# Mutating a minibinder against an IS200/IS605 family transposase

Target, a transposase from a Planctomycetota bacterium (possibly just one domain): MGSTYYSVHVHVIFTCKDRRPLITPDIQSRIHKYISGICRKRDCHLVEGGGVDNHLHLLIGLSMTNAIADLLRDIKANSSRWVHETWPKQEFGWQDGYAAFSVSASMIARTRKYIRNQEEHHKKHSLEDELDGFLKMHGMVLNEDGSVSRAPLPEPDDSAAPDGAQDDGSD

Starting binder, 74 residues: MEEEELKVERKDDTLVLEYYEDGEPAIVLTVDLSKKPPEIDTYIRSKNPEKAARVYILLEALADKIAKKIKKAQ

The two are predicted to dock like this:
């Protein structure tokens, strides 16, 4: 009997409705195992799960018999229902849509590490802080009216020599 | 060394956020602000999926922040 051999992986991101921090620690500790079960029922597998309070990261190995859109719709619908059934007084919902990125076989290990470390990364740097740094890196300011403008550049010092500069020729 | 550039433009009710890698568009968010909630159409063609995922989250957050400030200013 012949065999078909394939390896198809996607890195998927869901965001909570209105970017609200709806993924509590209790949900975070359990949701990935629940999603893994959904994937297995469709002959797919959850390679890695992670996330923070307002978004979820999944690395999924796909079967060749599933459309990714159908699987992800299933994951979103069933996980939302599961949260409501398990914590009936808690507000929860996903934002419409998702982002999905193909992952080559050589990138799987790096993607797993990135996903696994999401909670630790965001504890050190809030999303607001990261966005502020991102805008600064690109020389931009977000104004109160919602416009984006160029940040003033520091004035150049054309005549200054570096004070205390030393030739570090060691080695 | 990769050259990365961010562009943000608004024309009427269309907001476009573009992130470039080496002069090529890698992530483009097109936001229709006339919808409630705003609709976001996303284009992604990046050579670095880990970086693209991080930048995508930042662009989505920026789009949301811009949309909220525009609504509050009206």
């Amino acid at each position: 009997m012949g065999s078909t051999y394939y390896s198809v992986h996607v890195h998927v991101i869901f965001t909570c409705k209105d970017r609200r921090p709806l993924i509590t620690p209790d949900i975070q500790s359990r949701i990935h195992k629940y999603i893994s079960g959904i994937c297995r029922k469709r002959d797919c597998h959850l390679v890695e799960g992670g996330g923070v309070d307002n978004h979820l990261h999944l690395l999924i190995g796909l079967s060749m018999t599933n459309a990714i859109a159908d699987l992800l719709r299933d994951i979103k619908a069933n996980s939302s229902r599961w949260v409501h059934e398990t914590w009936p007084k808690q507000e929860f919902g996903w934002q419409d849509g998702y982002a999905a990125f193909s992952v080559s076989a050589s990138m799987i290990a790096r993607t797993r590490k990135y996903i696994r470390n999401q909670e630790e990364h965001h504890k050190k740097h809030s999303l607001e802080d990261e966005l502020d740094g991102f805008l600064k890196m690109h020389g931009m300011v977000l104004n109160e009216d919602g416009s984006v403008s160029r940040a003033p550049l520091p004035e150049p010092d054309d005549s200054a020599a570096p004070d205390g500069a030393q030739d570090d020729g060691s080695d | 060394m990769e050259e990365e550039e961010l562009k943000v433009e608004r024309k009427d009710d269309t907001l476009v956020l573009e992130y470039y890698e080496d002069g090529e568009p890698a992530i483009v968010l097109t936001v229709d602000l006339s919808k409630k909630p705003p609709e976001i159409d996303t284009y992604i063609r990046s050579k670095n999926p880990e970086k693209a995922a991080r930048v995508y989250i930042l662009l989505e957050a920026l789009a949301d922040k811009i949309a909220k400030k525009i609504k509050k200013a009206q």

The binder's helix lies across target strand residues I13, H55 and F101 and a helical surface bearing L127, L131 and F134, with target loops alongside. All structures and outcomes here are model predictions, so experiments could show different effects on binding. Each mutant is compared with its parent, the best design so far.

## E to I at position 50, D to H at 64, K to R at 69

What comes of changing three charged helix residues, when E50 touches the target's Y114, D64 its R19, and K69 its L142, G146 and, through a salt bridge, E144?

The mutant ranks higher and becomes the parent. I50 reaches target M107, R110 and T111 as well as Y114, while H64 stays against R19. R69 keeps the salt bridge and hydrogen-bonds to the target backbone at L142 and N143. Broader packing and added hydrogen bonds may both help.

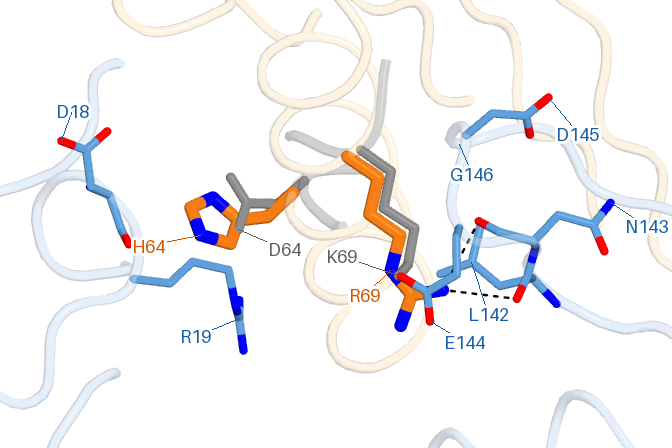
K to R at 69 and D to H at 64 near target R19, L142, N143 and E144, with old side chains gray, new ones orange and target residues blue. Each close-up shows one of several predicted models, with close polar atoms joined by dashes; the text follows the consensus of the predictions, so the two can differ.

## L to K at position 58, A to L at 61

Can the helix trade L58, which rests on target E130, L131 and F134, for lysine, while A61, only grazing target R19, L127 and L131, grows?

This pair ranks far lower, with no reliable placement on the target. A charge against the hydrophobic L131 and F134 is a plausible cause.

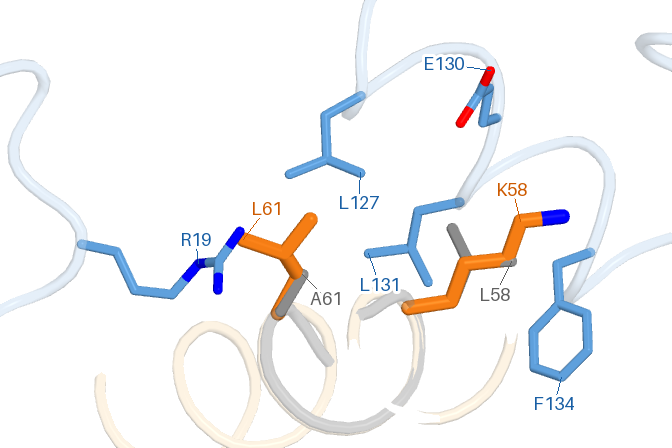
L to K at 58 and A to L at 61, overlaid on the parent's pose near target L127, L131 and F134.

## E to R at position 5, A to S at 53, A to L at 61

What if the same leucine replaces A61 while strand residue E5, brushing target H138, reverses charge and helix residue A53, against target F101, turns polar?

The design ranks far lower, and its binding mode is uncertain. Serine may suit the aromatic F101 poorly, but the cause cannot be singled out.

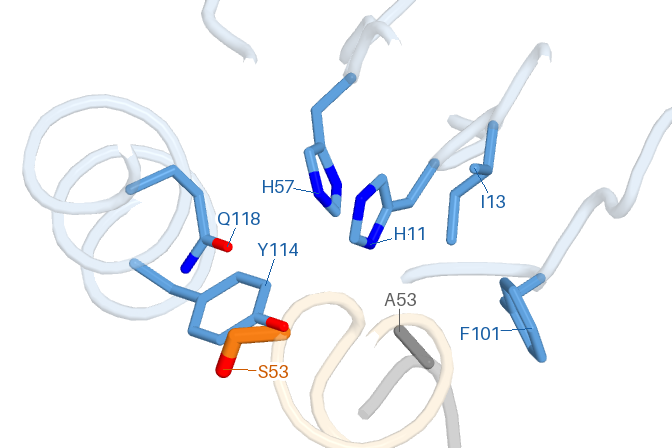
A to S at 53, overlaid on the parent's pose near target I13 and F101.

## L to Q at position 6, P to L at 37, A to V at 61, R to L at 69

Strand residue L6 sits on target F134, H138 and M140, loop residue P37 skims target D18 and Q95, A61 makes little contact, and R69 bonds to target L142, N143 and E144. How does replacing them all fare?

It ranks far lower, without a dependable pose. Glutamine is polar for that greasy patch, and leucine cannot make arginine's side-chain bonds, so either could contribute.

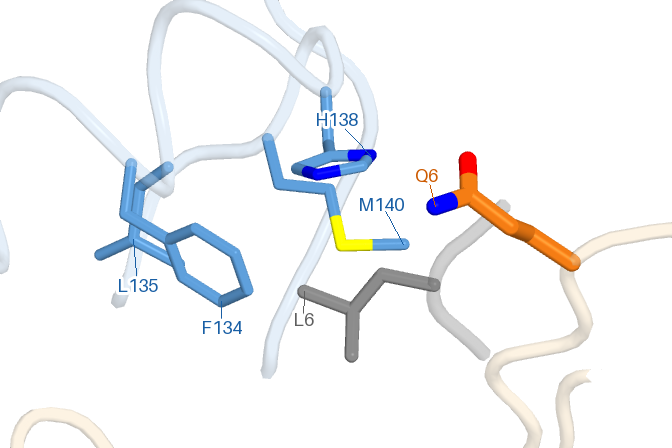
L to Q at 6, overlaid on the parent's pose near target F134, H138 and M140.

## R to K at position 54, I to W at 57

In the helix, R54 touches target D167, and I57 nestles against target I13, H55 and L127. How do lysine and tryptophan compare?

They rank far lower, leaving the complex unresolved. Lysine preserves the charge, so tryptophan's bulk is the likelier problem.

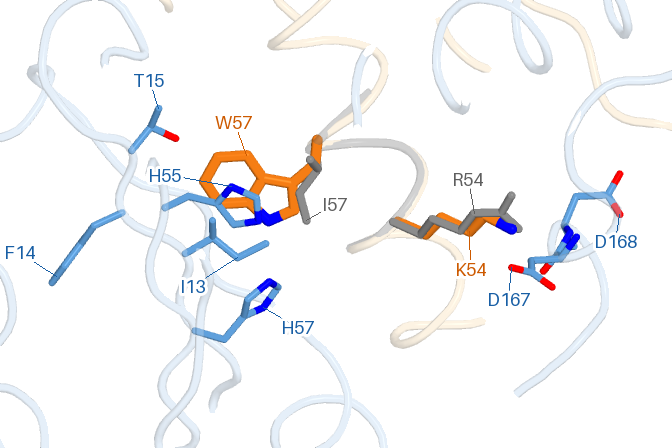
I to W at 57 and R to K at 54, overlaid on the parent's pose near target I13, H55 and D167.

## V to K at position 8, R to K at 54, I to F at 57, I to F at 66

What about phenylalanine at 57, again with lysine at 54, if strand residue V8 (on target M140 and V148) and helix residue I66 (on target L142 and V148) also change?

The mutant ranks far lower and finds no convincing pose. Two rings and a new charge may overload these hydrophobic contacts.

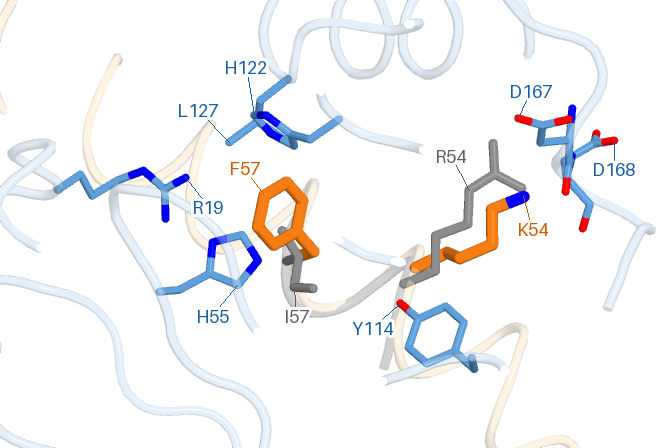
I to F at 57 and R to K at 54, overlaid on the parent's pose near target H55, L127 and D167.

## A to V at position 53, V to A at 55, K to R at 65, R to Y at 69

A53 meets target F101, V55 meets target F134, and K65 and R69 form salt bridges with target E128 and E144. How does the helix respond to these substitutions?

The result ranks far lower, with no trustworthy arrangement. Losing R69's bonding or trimming the contact with F134 could be responsible.

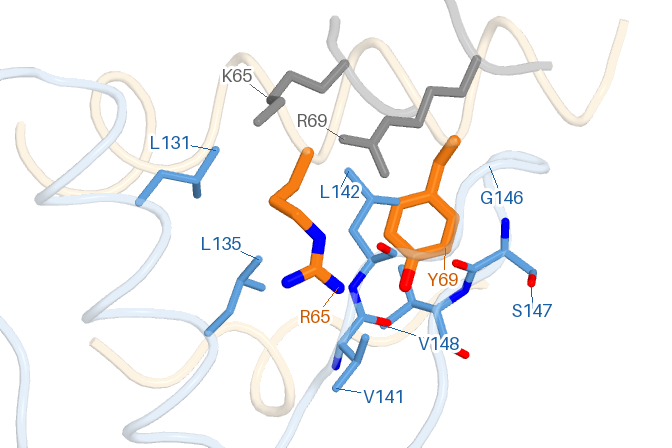
R to Y at 69 and K to R at 65, overlaid on the parent's pose near target L131, L142 and G146.

## Y to F at position 19, A to L at 61

What happens when the binder's strand residue Y19, against target F134, loses its hydroxyl and the lightly engaged A61 becomes leucine?

The mutant ranks about level, so the parent stays. F19 retains its contact, and L61 fits against target R19, L127, E128 and L131. Why the added packing brings no gain is unclear, but leucine here is evidently tolerable, which points to its companions in the earlier mutants.

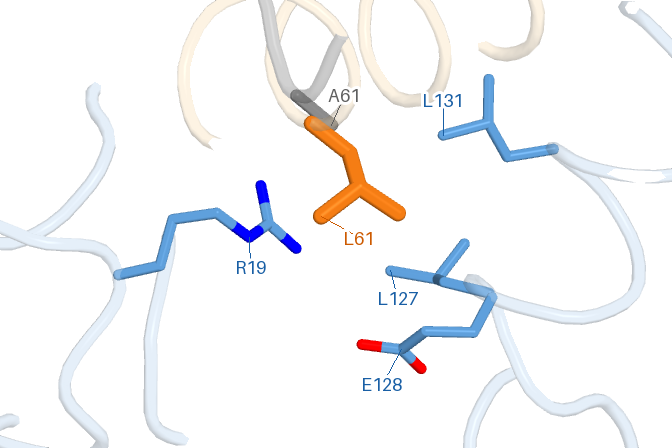
A to L at 61 among target R19, L127, E128 and L131.

## T to S at position 42, R to N at 45, I to L at 57, A to L at 61

T42 in a strand and R45 in a loop have no lasting target contact, while I57 lies on target I13, H55 and L127. What if they change alongside the small A61?

This combination ranks higher and is carried forward. L57 keeps isoleucine's partners, L61 again spans target R19, L127, E128 and L131, and S42 and N45 remain unengaged. Binder L58 also reaches target L127. The leucines may pack well together, though no mutation is isolated.

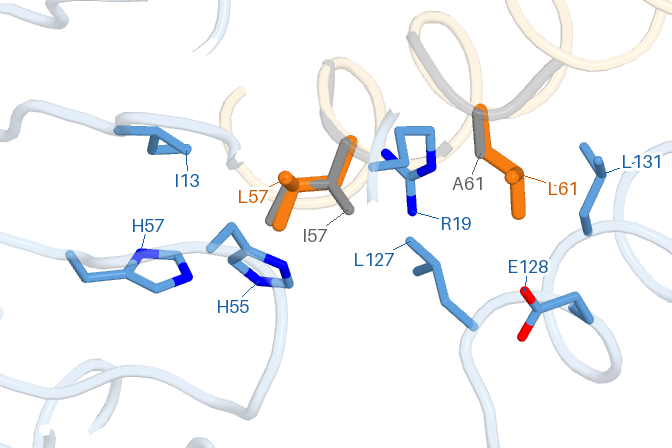
I to L at 57 and A to L at 61 near target I13, H55, L127 and L131.

## Y to V at position 43, K to L at 65

Strand residue Y43 makes no consistent target contact, and K65 now lies along target L131 and L142. What do valine and leucine do?

They rank higher, giving a new parent. L65 touches target L142, V43 stays unengaged, and binder Y56 regains target I13. Removing a charge from a hydrophobic setting may help, although position 43 could act through the binder's fold.

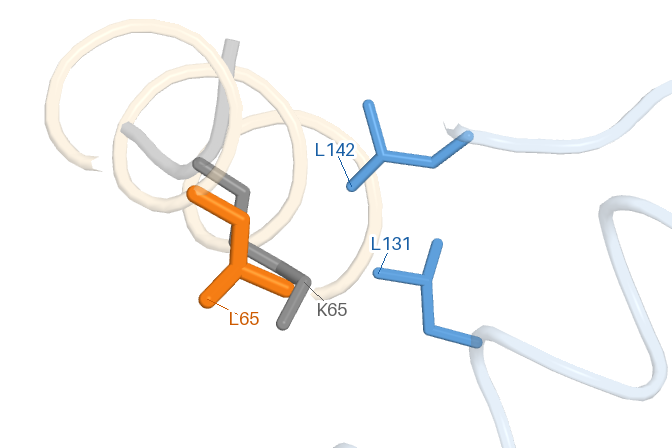
K to L at 65 beside target L131 and L142.

## E to R at position 5, A to S at 53, L to K at 58

With E5 near target H138, A53 on F101, and L58 against L127, E130, L131 and F134, how does this parent take these polar replacements?

The mutant ranks lower. R5 and S53 keep the old partners, but K58 loses target L127 and L131, suggesting that lysine cannot stand in for leucine's packing.

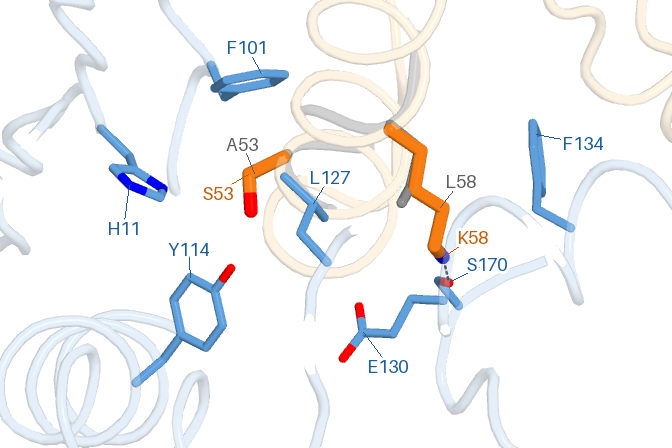
L to K at 58 and A to S at 53 near target F101, L127, E130 and F134.

## E to T at position 4, E to K at 24, I to V at 70

Do changes at the margins matter? Strand residue E4 skims target H138, strand residue E24 has no regular partner, and helix residue I70 grazes target D145 and G146.

The ranking is essentially unchanged, and the parent is kept. T4 hydrogen-bonds to target H138, V70 settles against G146, and K24 stays free. These peripheral contacts seem to add little.

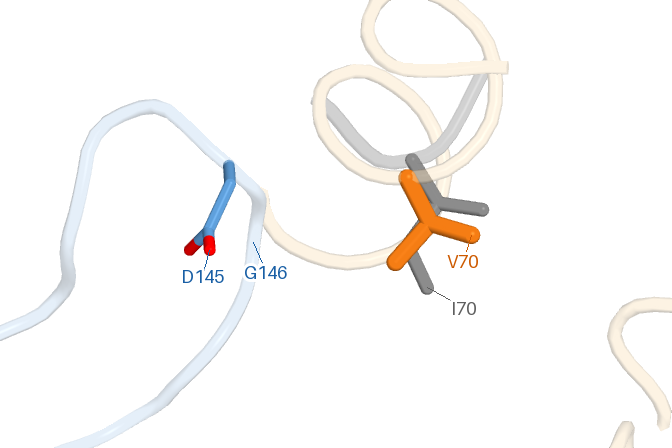
I to V at 70 beside target D145 and G146.

## V to L at position 8, A to V at 52, L to F at 61, I to R at 70

What follows from enlarging V8 on target V148, A52 on F101, L61 among R19, L127, E128 and L131, and I70 at the rim?

The design ranks far lower, and its placement is in doubt. Crowding is plausible, particularly from a rigid ring at 61.

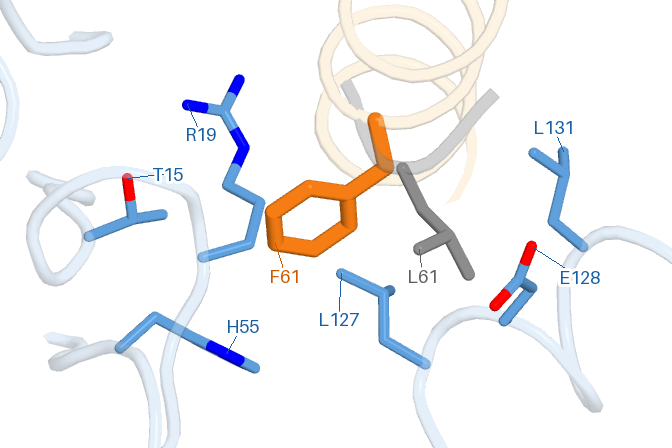
L to F at 61 near target R19, L127, E128 and L131.

## K to R at position 7, L to K at 58

How does lysine fare in place of L58, on target L127, E130, L131 and F134, when its companion is a conservative change to strand residue K7, which brushes target M140?

Together they rank far lower. R7 remains marginal, and K58 keeps target E130, L131 and F134 but loses L127. The likely cost is a charge among hydrophobic residues, which the nearby glutamate does not offset.

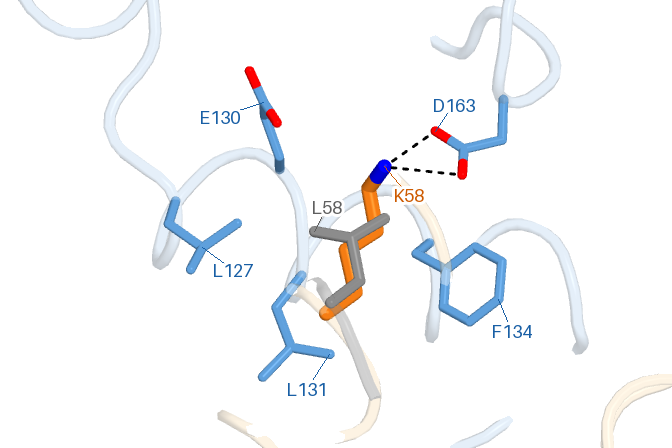
L to K at 58 near target L127, E130, L131 and F134.

## V to F at position 8, P to N at 37, I to H at 70

V8 touches target V148, P37 now rests on target K17, and I70 grazes the target's D145 and G146. What do their replacements bring?

This mutant ranks lower. F8 keeps V148, N37 and H70 make only glancing contact, and binder Y19 leaves target F134. The larger ring may disturb neighboring packing, or the loop may miss proline's stiffness.

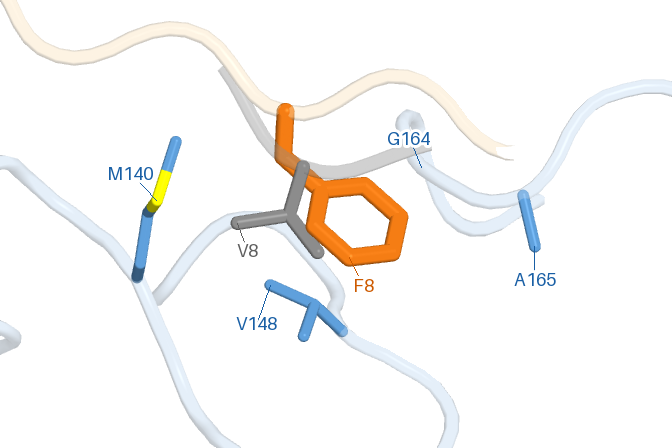
V to F at 8 near target M140 and V148.

## E to R at position 5, L to K at 58

What if E5, near target H138, and L58, on the target's L127, L131 and F134, both turn positive while A53 stays?

The pair ranks far lower, with no well-defined pose. Lysine at 58 is again the suspect, though nothing in the contacts explains why the version including S53 suffered less.

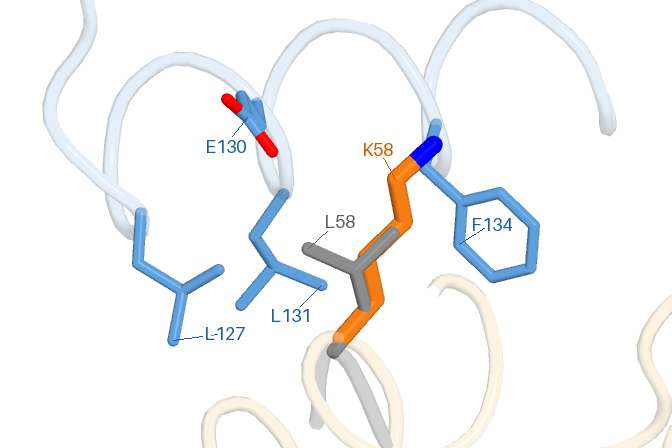
L to K at 58, overlaid on the parent's pose near target L127, E130, L131 and F134.

## A to L at position 53, L to Y at 61, L to S at 65

Suppose A53, on target F101, and L61, among target R19, L127, E128 and L131, both grow, while L65, on target L142, shrinks?

The mutant ranks far lower. L53 adds target H11, I13 and Y114, and Y61 keeps leucine's partners, but S65 hardly reaches L142. Binder Y56 loses target I13, and L57 loses L127. The bulkier residues may prop the helix away from the surface.

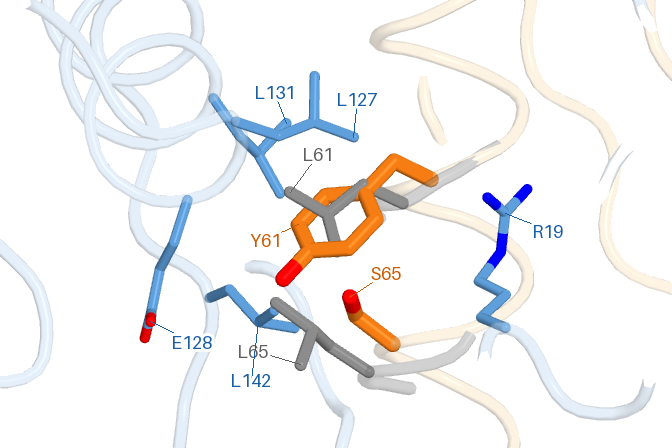
L to Y at 61 and L to S at 65 near target L127, L131 and L142.

## Y to F at position 56, L to T at 57, L to K at 58

Y56 covers target I13, A99 and F101, L57 meets target I13, H55 and L127, and L58 adjoins target L131 and F134. What happens when these neighbors change together?

The design ranks far lower and moves to a different pose. F56 lies against target K33, Y34 and W82, T57 hydrogen-bonds to target W82 and T86, and K58 has no stable partner. Two polar substitutions probably undo the helix's match to the original site.

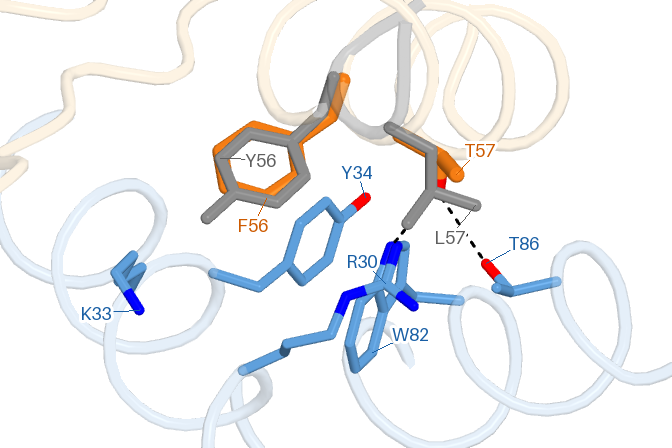
L to T at 57 and Y to F at 56 near target K33, Y34, W82 and T86, with the old binder overlaid on the new pose.

## The final design and what the target favors

The best design is the mutant that introduced V43 and L65: MEEEELKVERKDDTLVLEYYEDGEPAIVLTVDLSKKPPEIDSVINSKNPIKAARVYLLLELLAHLIAKRIKKAQ

It also carries S42, N45, I50, L57, L61, H64 and R69. It ranks far higher than the start, with a confidently predicted interface.

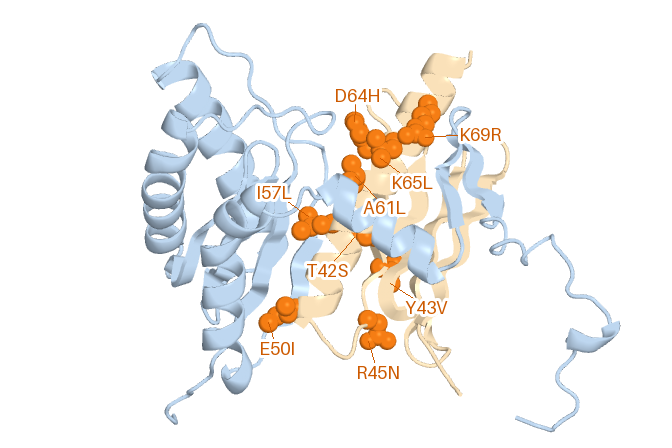
The final complex, with the target pale blue, the binder pale orange and side chains differing from the start as orange spheres.

The predictions favor a hydrophobic helix face. Binder Y56 and L57 cover target I13, while L58, L61, L62 and L65 follow the surface from target L127 to L142. Small A52 and A53 sit against target F101, I50 reaches target M107 and Y114, and strand residues L6 and V8 meet target F134 and V148. Around this core, binder R54 and E60 form salt bridges with target E130 and R19, and R69 hydrogen-bonds to the target backbone at L142 and N143.

The clearest thing to avoid is lysine at 58, since every mutant carrying it ranks lower. Aromatic rings at 57 or 61, larger residues at 8 and replacements for R69 also look unfavorable, although each was tested only alongside other mutations.